Redesigning a nanobody against enoyl-CoA hydratase

The target was enoyl-CoA hydratase from Paracoccus: MNRTRAGLMIAVLILAACRFPTDPDHTAQSVEGGTLKVGALTPLETTDRTAVERIAAAFDADLRIIENDPHRLFAMLEEGSVQIVAGNIPEDTPFKSSVALTDPIGDLRLSGETKQRVLAVKQGENAFLIRVNRALARSAHE

The starting nanobody, numbered sequentially rather than by an antibody scheme, was: QVQLQESGGGLVQAGGSLRLSCAASGSIRSTDVMGWYRQAPGKQREFVAISWVERTFYAGSVKGRFTISRDNAKNTVYLQMNSLEPEDTAVYYCNVLTTSGNYWGQGTQVTVSA

Folding the sequences together gives this model.
Amino acid sequence: MNRTRAGLMIAVLILAACRFPTDPDHTAQSVEGGTLKVGALTPLETTDRTAVERIAAAFDADLRIIENDPHRLFAMLEEGSVQIVAGNIPEDTPFKSSVALTDPIGDLRLSGETKQRVLAVKQGENAFLIRVNRALARSAHE
Amino acid sequence: QVQLQESGGGLVQAGGSLRLSCAASGSIRSTDVMGWYRQAPGKQREFVAISWVERTFYAGSVKGRFTISRDNAKNTVYLQMNSLEPEDTAVYYCNVLTTSGNYWGQGTQVTVSA
């Protein structure tokens, strides 16, 4: 009894010392079982569409795609009106200082160069980003 | 850093055309954003056109009349403005967004008379 309680208290203290990510907008919770709104910079090519479809499935969410220009979409991302911006985004985008980028989802050919293709999420939504990357990683390995 | 030099503004009659140019110092990559914005008196600055990742984006009010293009070898972005209307009267600003910063030109006046 006492050894079991001491072991449980140590395990509880270890778990309590772990910092759970806290997203300011709680994006993961709001998307779970609801709607994943994706801002599309262009009609989504297969690689981008497949990626956002897998993310929506991982959250058990309906996918809604909203097409607009970059200014509107990145403003909507910052406001939380969309949770992901997609559509031929290179990993070395200048927007990386104002958004968080996912792990690469495939290749992107620009002017004969090959870049890594990514998605954008709101900065600070780290728990959401972790789950997004996990959904993307399963497609990359399977 | 990036320094921007606009040219090509002026006075033109409605239905006329102008071509704006903006030369940037340093090397500009295709993944960098080059564009044009405008500000009319008493209004907020508004998006006109962007060139990014070999694609072009236009505000609805100028689509079909304005054409953005860029020459990466010259680090220059252009705005061809056709079928100009008095409502196009504004100061036009060049903008370049790179991984090192967000840069603006001094602006060039475009005035379209009825």
């Amino acid at each position: 009894m006492n050894r079991t309680r001491a072991g449980l208290m140590i395990a509880v203290l270890i778990l309590a010392a772990c910092r759970f990510p806290t997203d300011p907008d709680h994006t993961a919770q709001s998307v779970e079982g609801g709607t994943l709104k994706v801002g599309a910079l262009t009609p989504l090519e297969t690689t981008d569409r497949t990626a956002v479809e897998r993310i929506a499935a991982a959250f058990d969410a309906d996918l809604r795609i909203i097409e607009n220009d970059p200014h509107r979409l990145f403003a909507m991302l910052e406001e939380g009106s969309v949770q992901i911006v997609a559509g031929n985004i290179p990993e070395d985008t200048p927007f990386k200082s104002s958004v968080a980028l996912t792990d690469p989802i495939g290749d992107l050919r620009l002017s004969g160069e090959t870049k890594q293709r990514v998605l954008a999420v709101k900065q600070g939504e780290n728990a959401f980003l972790i789950r997004v990357n996990r959904a993307l990683a399963r497609s990359a390995h399977e | 850093q990036v320094q921007l030099q606009e040219s090509g503004g002026g006075l033109v009659q409605a239905g006329g055309s102008l071509r704006l140019s903006c030369a940037a110092s340093g090397s500009i990559r295709s993944t960098d954003v080059m564009g044009w914005y405008r500000q009319a008196p008493g209004k907020q600055r508004e998006f006109v056109a962007i060139s990014w990742v070999e694609r072009t984006f236009y505000a609805g009010s100028v689509k079909g009349r304005f054409t953005i293009s860029r020459d990466n070898a010259k680090n220059t972005v252009y705005l061809q403005m056709n079928s100009l209307e008095p409502e196009d009267t504004a100061v036009y600003y060049c903008n370049v967004l790179t991984t090192s910063g967000n840069y603006w030109g001094q602006g060039t006046q475009v005035t379209v008379s009825a």

Every structure here came from a model, and every effect on binding was predicted from those structures, not measured.

Step 1. We began with F57E in the binder's CDR2, where Phe57 rested against the target's Pro70. With this change, predicted binding suffered badly. The variant could not be placed reliably on the target, so there were no new contacts to read. A charged carboxylate was probably a poor substitute for an aromatic ring against nonpolar proline.

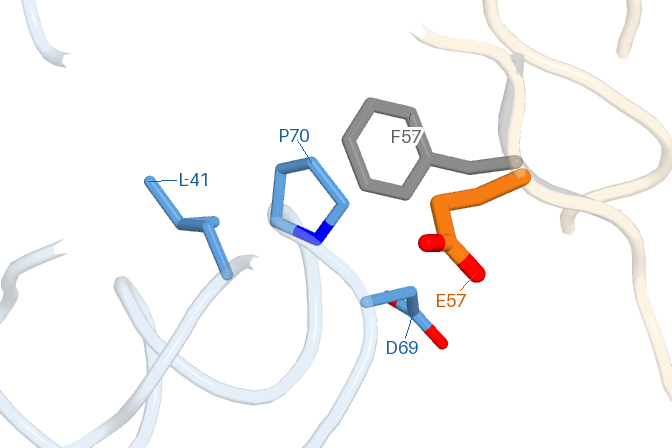
F57E, with the variant laid onto the earlier pose, showing the old side chain in gray, the new one in orange, and target Leu41, Asp69 and Pro70 in blue. Here and below, any dashes link polar atoms that lie close in one sampled model; the text goes by what most predictions agree on, which may be fewer bonds.

Step 2. L97H changed a CDR3 leucine that lay against target Pro94 and Phe95. Carrying it, the binder was improved in predicted binding and became the template, the design on which further changes were made. His97 kept both contacts, while the binder's Tyr37 lost its hold on target His71. A flat imidazole may suit those two rings, but the contacts alone did not explain the gain.

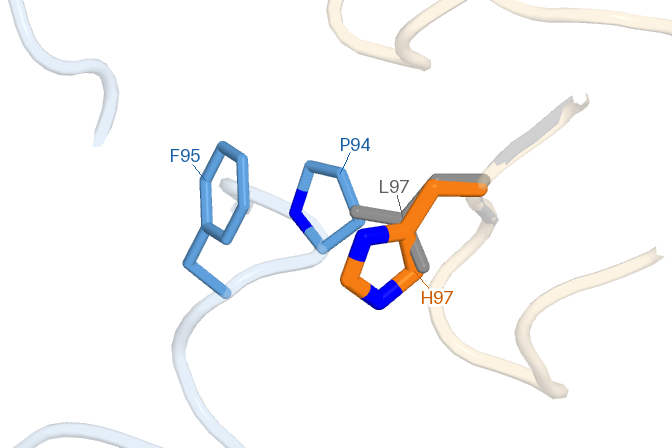
L97H beside target Pro94 and Phe95.

Step 3. E54G removed a CDR2 side chain. Glu54 had touched target Leu110 and Ser111, hydrogen-bonding to both the backbone and side chain of the serine. With glycine introduced, computed affinity fell. Gly54 made no lasting contact, and new contacts from binder Tyr37 and Ile50 apparently could not make up for the missing bonds.

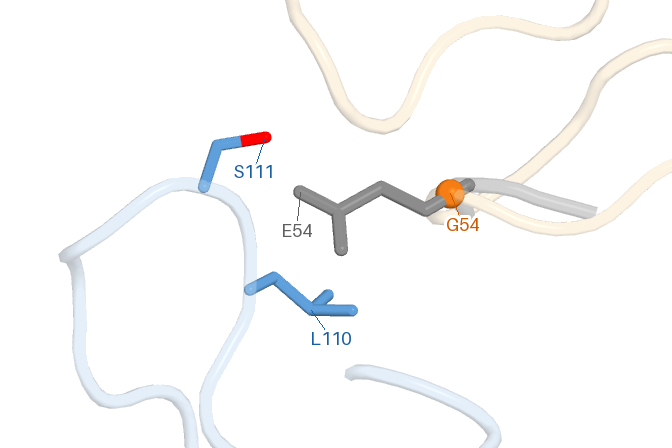
E54G beside target Leu110 and Ser111.

Step 4. E54T put threonine in place of that same glutamate, the partner of target Ser111. Predicted affinity afterward stood far below the template's, and no dependable binding arrangement emerged. Threonine can form hydrogen bonds, but its short, branched side chain may have lacked the reach.

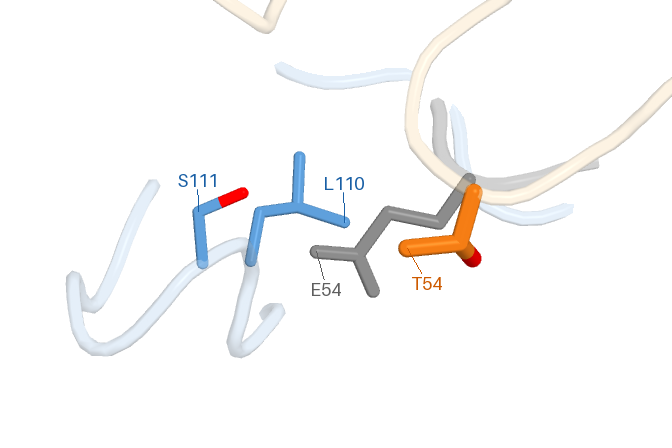
E54T with target Leu110 and Ser111.

Step 5. D32N neutralized a CDR1 aspartate that only grazed target Pro94. The effect on modelled binding was detrimental. Asn32 found no steady partner, and binder Arg29 lost its hydrogen bond to the backbone of target Asp92. The loop may have shifted, though these small differences left the cause unclear.

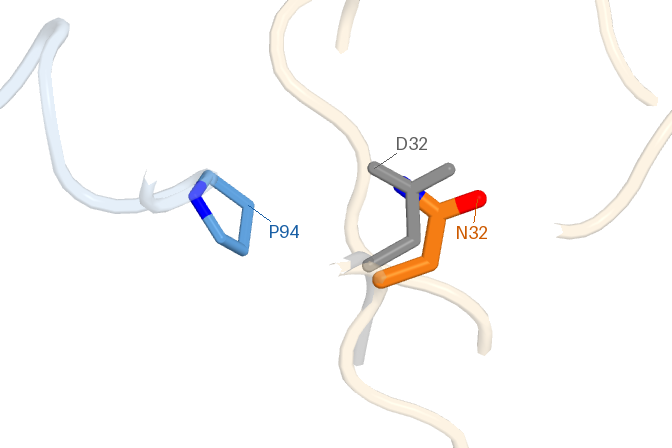
D32N near target Pro94.

Step 6. V33L lengthened a CDR1 valine that touched target Phe95. When assessed, this binder was predicted to outperform the template by a wide margin, and it became the new template. Leu33 reached target Pro70 and His71 as well as Phe95. Nearby, binder Tyr37 regained its hydrogen bond to His71, and binder Ile50 and Trp52 picked up target Pro70 and Pro94, respectively, although binder Phe57 and His97 shed some contact. The extra carbon likely filled a space among the target's rings that valine had left open.

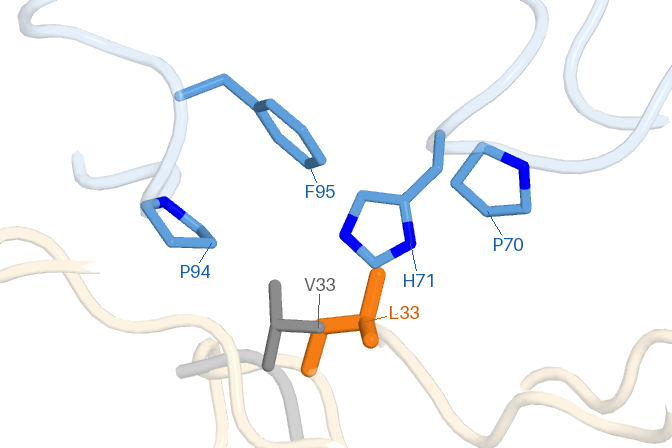
V33L among target Pro70, His71, Pro94 and Phe95.

Step 7. N102G stripped the side chain from a CDR3 asparagine that lightly brushed target His71. Here, predicted binding suffered severely. Gly102 had no stable contact, and binder Tyr37 and His97 both lost hydrogen bonds to His71. Asn102 may have supported that network indirectly, or glycine may have left the loop too flexible.

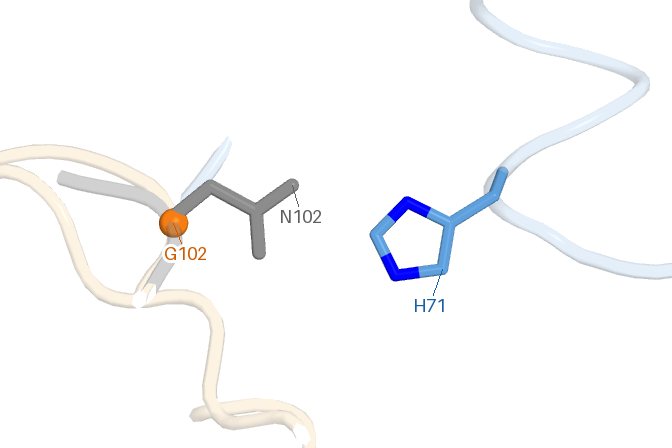
N102G near target His71.

Step 8. E54S returned to the CDR2 glutamate that engaged target Leu110 and Ser111. Carrying serine, the binder was impaired in computed binding relative to the template. Ser54 held neither residue. Together with glycine and threonine, this suggested that the position needed glutamate's length, its carboxylate, or both.

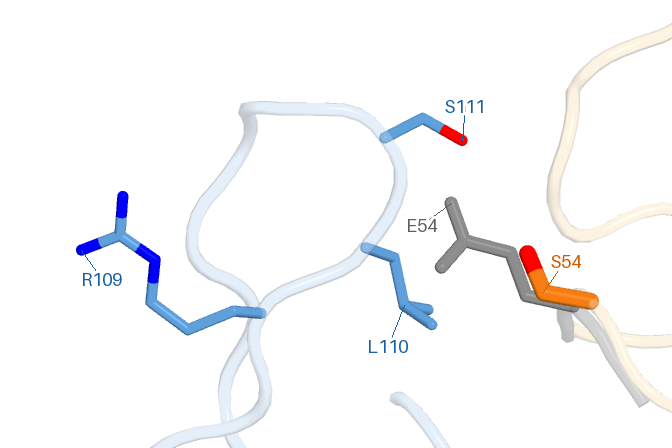
E54S with target Arg109, Leu110 and Ser111.

Step 9. F57Y added a hydroxyl to the CDR2 ring that now lay against target Leu41 and Pro70. With tyrosine introduced, predicted affinity held about steady, and the template kept phenylalanine. Tyr57 preserved both contacts, touched target Asp69 and hydrogen-bonded to the backbone of Leu41. The ring seemed to be what mattered, with the new bond perhaps only repaying the cost of taking the hydroxyl out of water.

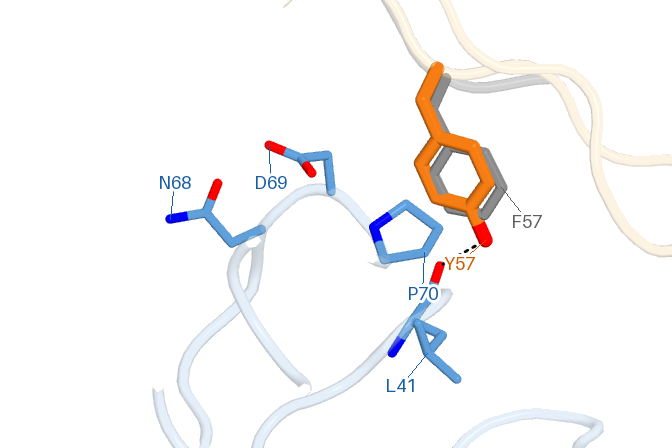
F57Y beside target Leu41, Asn68, Asp69 and Pro70.

Step 10. N95H enlarged a CDR3 asparagine that made only glancing contact with target His71. Modelled affinity after the change stood below that of the template. His95 did not engage the target, binder Leu33 lost touch with target Pro70 and His71, and binder Tyr37 lost its hydrogen bond. The larger ring may have disturbed its neighbors.

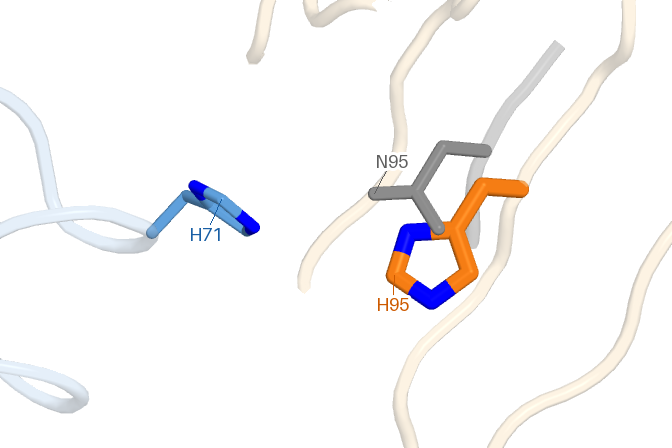
N95H near target His71.

Step 11. N95S instead shrank that asparagine at the edge of target His71. The predicted effect on binding was detrimental. Ser95 made no steady contact, binder Leu33 slipped off His71, and binder His97 lost its hydrogen bond there. Since both a larger and a smaller residue fell short, Asn95 probably helped to position the side chains around it.

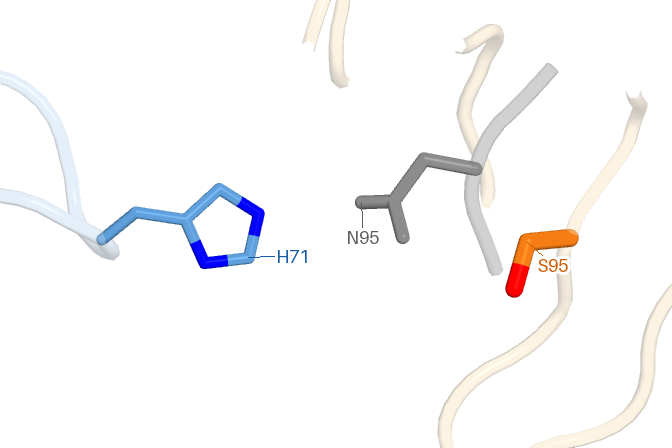
N95S near target His71.

Step 12. T31D placed an acid in CDR1, where Thr31 touched target Pro90 and hydrogen-bonded to target Asp92. On assessment, the binder was predicted to underperform the template by a long way. Asp31 formed a salt bridge with target Lys115, but it also sat close to the negative Asp92, while binder Arg29 came near the positive Lys115. Repulsion and the loss of threonine's contacts likely outweighed the new bridge.

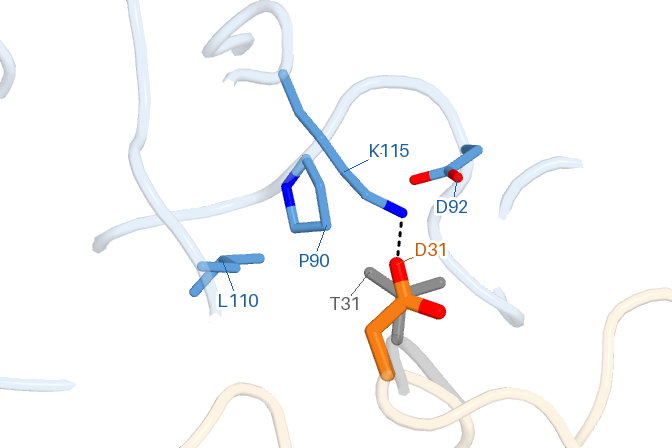
T31D with target Pro90, Asp92, Leu110 and Lys115.

Step 13. D32T revisited the CDR1 aspartate that skimmed target Pro94. For this change, computed binding was essentially unaffected, and the template retained Asp32. Thr32 had no regular partner, and binder Arg29 again lost its bond to the backbone of target Asp92. Neither that loss nor the missing charge, then, seemed enough to explain the earlier asparagine result.

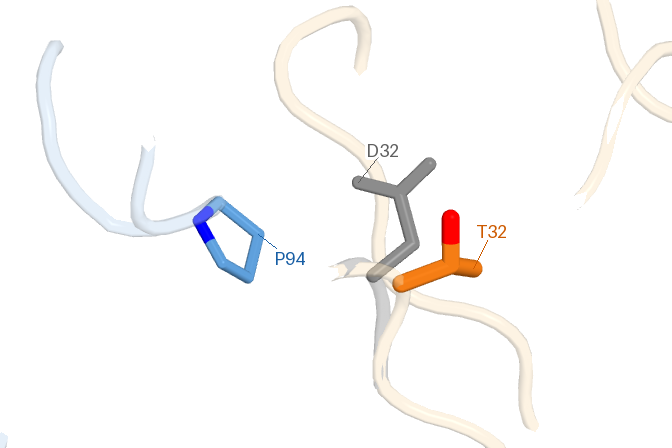
D32T near target Pro94.

Step 14. L33K put a charge where CDR1's Leu33 nestled among target Pro70, His71 and Phe95. Carrying lysine, the binder was greatly impaired in predicted binding. Lys33 kept only Phe95, binder His97 lost target His71, and binder Trp52 lost target Pro94. A charged amine was probably costly to bury among these rings.

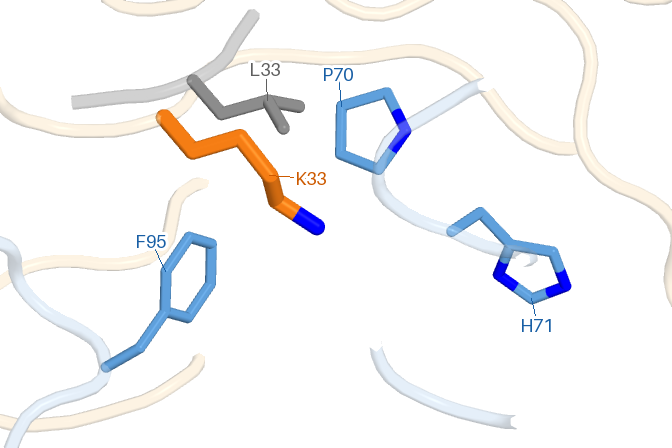
L33K among target Pro70, His71 and Phe95.

Step 15. R29W replaced the CDR1 arginine that held target Asp92 through a salt bridge and a hydrogen bond to its backbone. With tryptophan introduced, expected affinity fell. Trp29 made no persistent contact. This acidic spot appeared to call for a positive partner, which aromatic bulk could not supply.

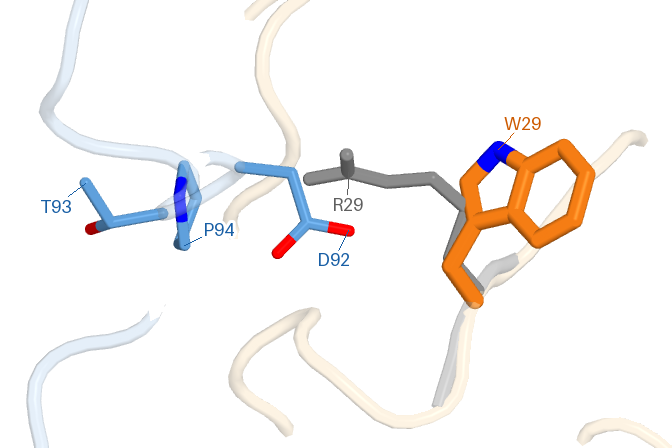
R29W with target Asp92, Thr93 and Pro94.

Step 16. V53Y enlarged a CDR2 valine that sat against target Pro90 and Leu110. Computed affinity afterward stood far below the template's. Tyr53 touched the same residues, but binder Thr31 lost both its contact with Pro90 and its hydrogen bond to target Asp92. The large ring likely crowded Thr31 out of place.

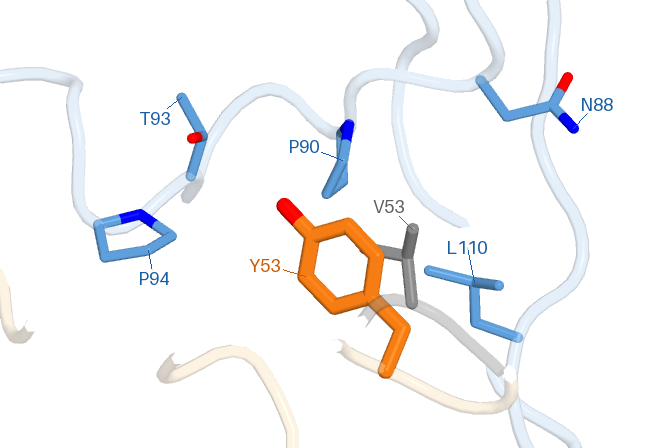
V53Y with target Asn88, Pro90, Thr93, Pro94 and Leu110.

Step 17. L33S put a small polar residue in place of the CDR1 leucine spanning target Pro70, His71 and Phe95. The effect on predicted binding was strongly detrimental. Ser33 scarcely reached target Pro94 and Phe95, and binder Trp52 and His97 lost the same contacts as with lysine. Taken together, the variants pointed to a site needing both size and hydrophobicity.

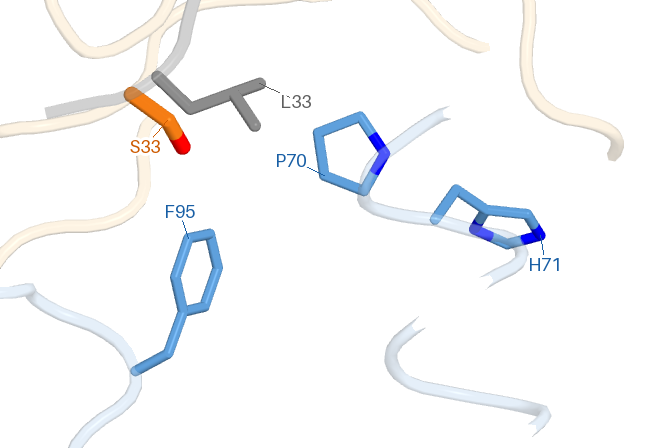
L33S among target Pro70, His71 and Phe95.

Step 18. T31V swapped a hydroxyl for a methyl on the CDR1 threonine that met target Pro90 and hydrogen-bonded to target Asp92. Once assessed, this binder was predicted to fall far short of the template. Val31 held no steady contact. Because valine and threonine are so alike in shape, the hydroxyl's bond was probably what anchored this position.

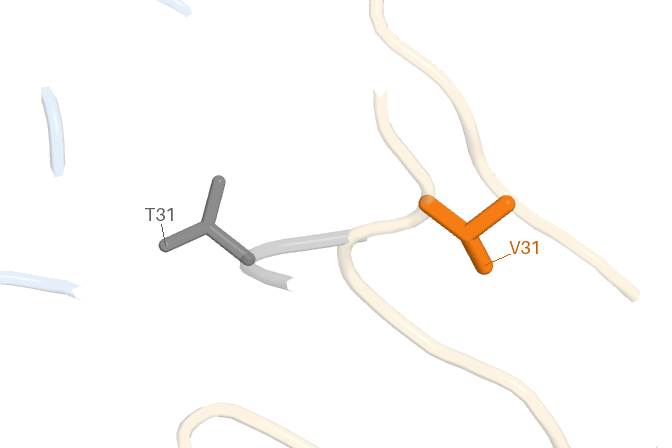
T31V, with the old binder laid onto the new pose and no target residue close enough to be drawn.

The best design was the template from step 6, which carried L97H and V33L and was predicted to bind far better than the starting nanobody.

Its sequence was: QVQLQESGGGLVQAGGSLRLSCAASGSIRSTDLMGWYRQAPGKQREFVAISWVERTFYAGSVKGRFTISRDNAKNTVYLQMNSLEPEDTAVYYCNVHTTSGNYWGQGTQVTVSA

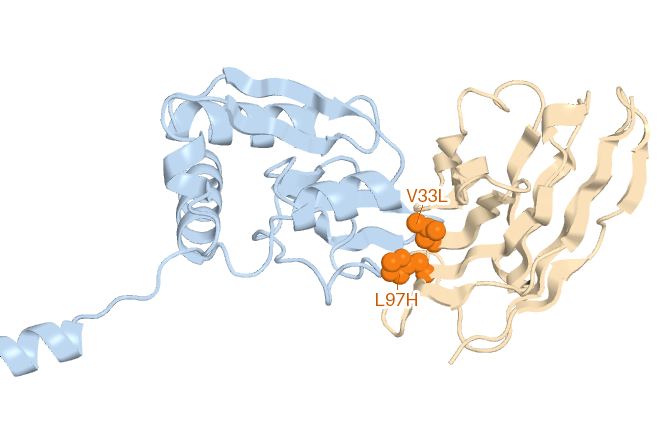
The whole final complex, with the target in pale blue, the binder in pale orange, and the changed side chains, Leu33 and His97, as orange spheres.

So what did this target want? The predictions favored close, mostly nonpolar packing over its Pro70, His71, Pro94 and Phe95. On the binder, that meant leucine at 33, an aromatic ring at 57, and histidine at 97, which in the final model joined Tyr37 in hydrogen-bonding to target His71. Binder Trp52 also lay across this patch, and binder Arg55 bonded to target Thr42, though neither was varied.

Around that core, the predictions favored specific polar partners: binder Arg29 and Thr31 for target Asp92, and binder Glu54 for target Ser111. They also favored keeping the binder's compact Val53, along with Asn95 and Asn102, which mattered despite hardly meeting the target.

They argued against a charged or small polar residue at binder position 33, an acid at 31 or 57, losing the hydroxyl at 31 or the arginine at 29, shortening 54, and adding bulk at 53. A new hydrogen bond or salt bridge did not guarantee better predicted binding, and the largest gain came from a slightly longer hydrophobic side chain.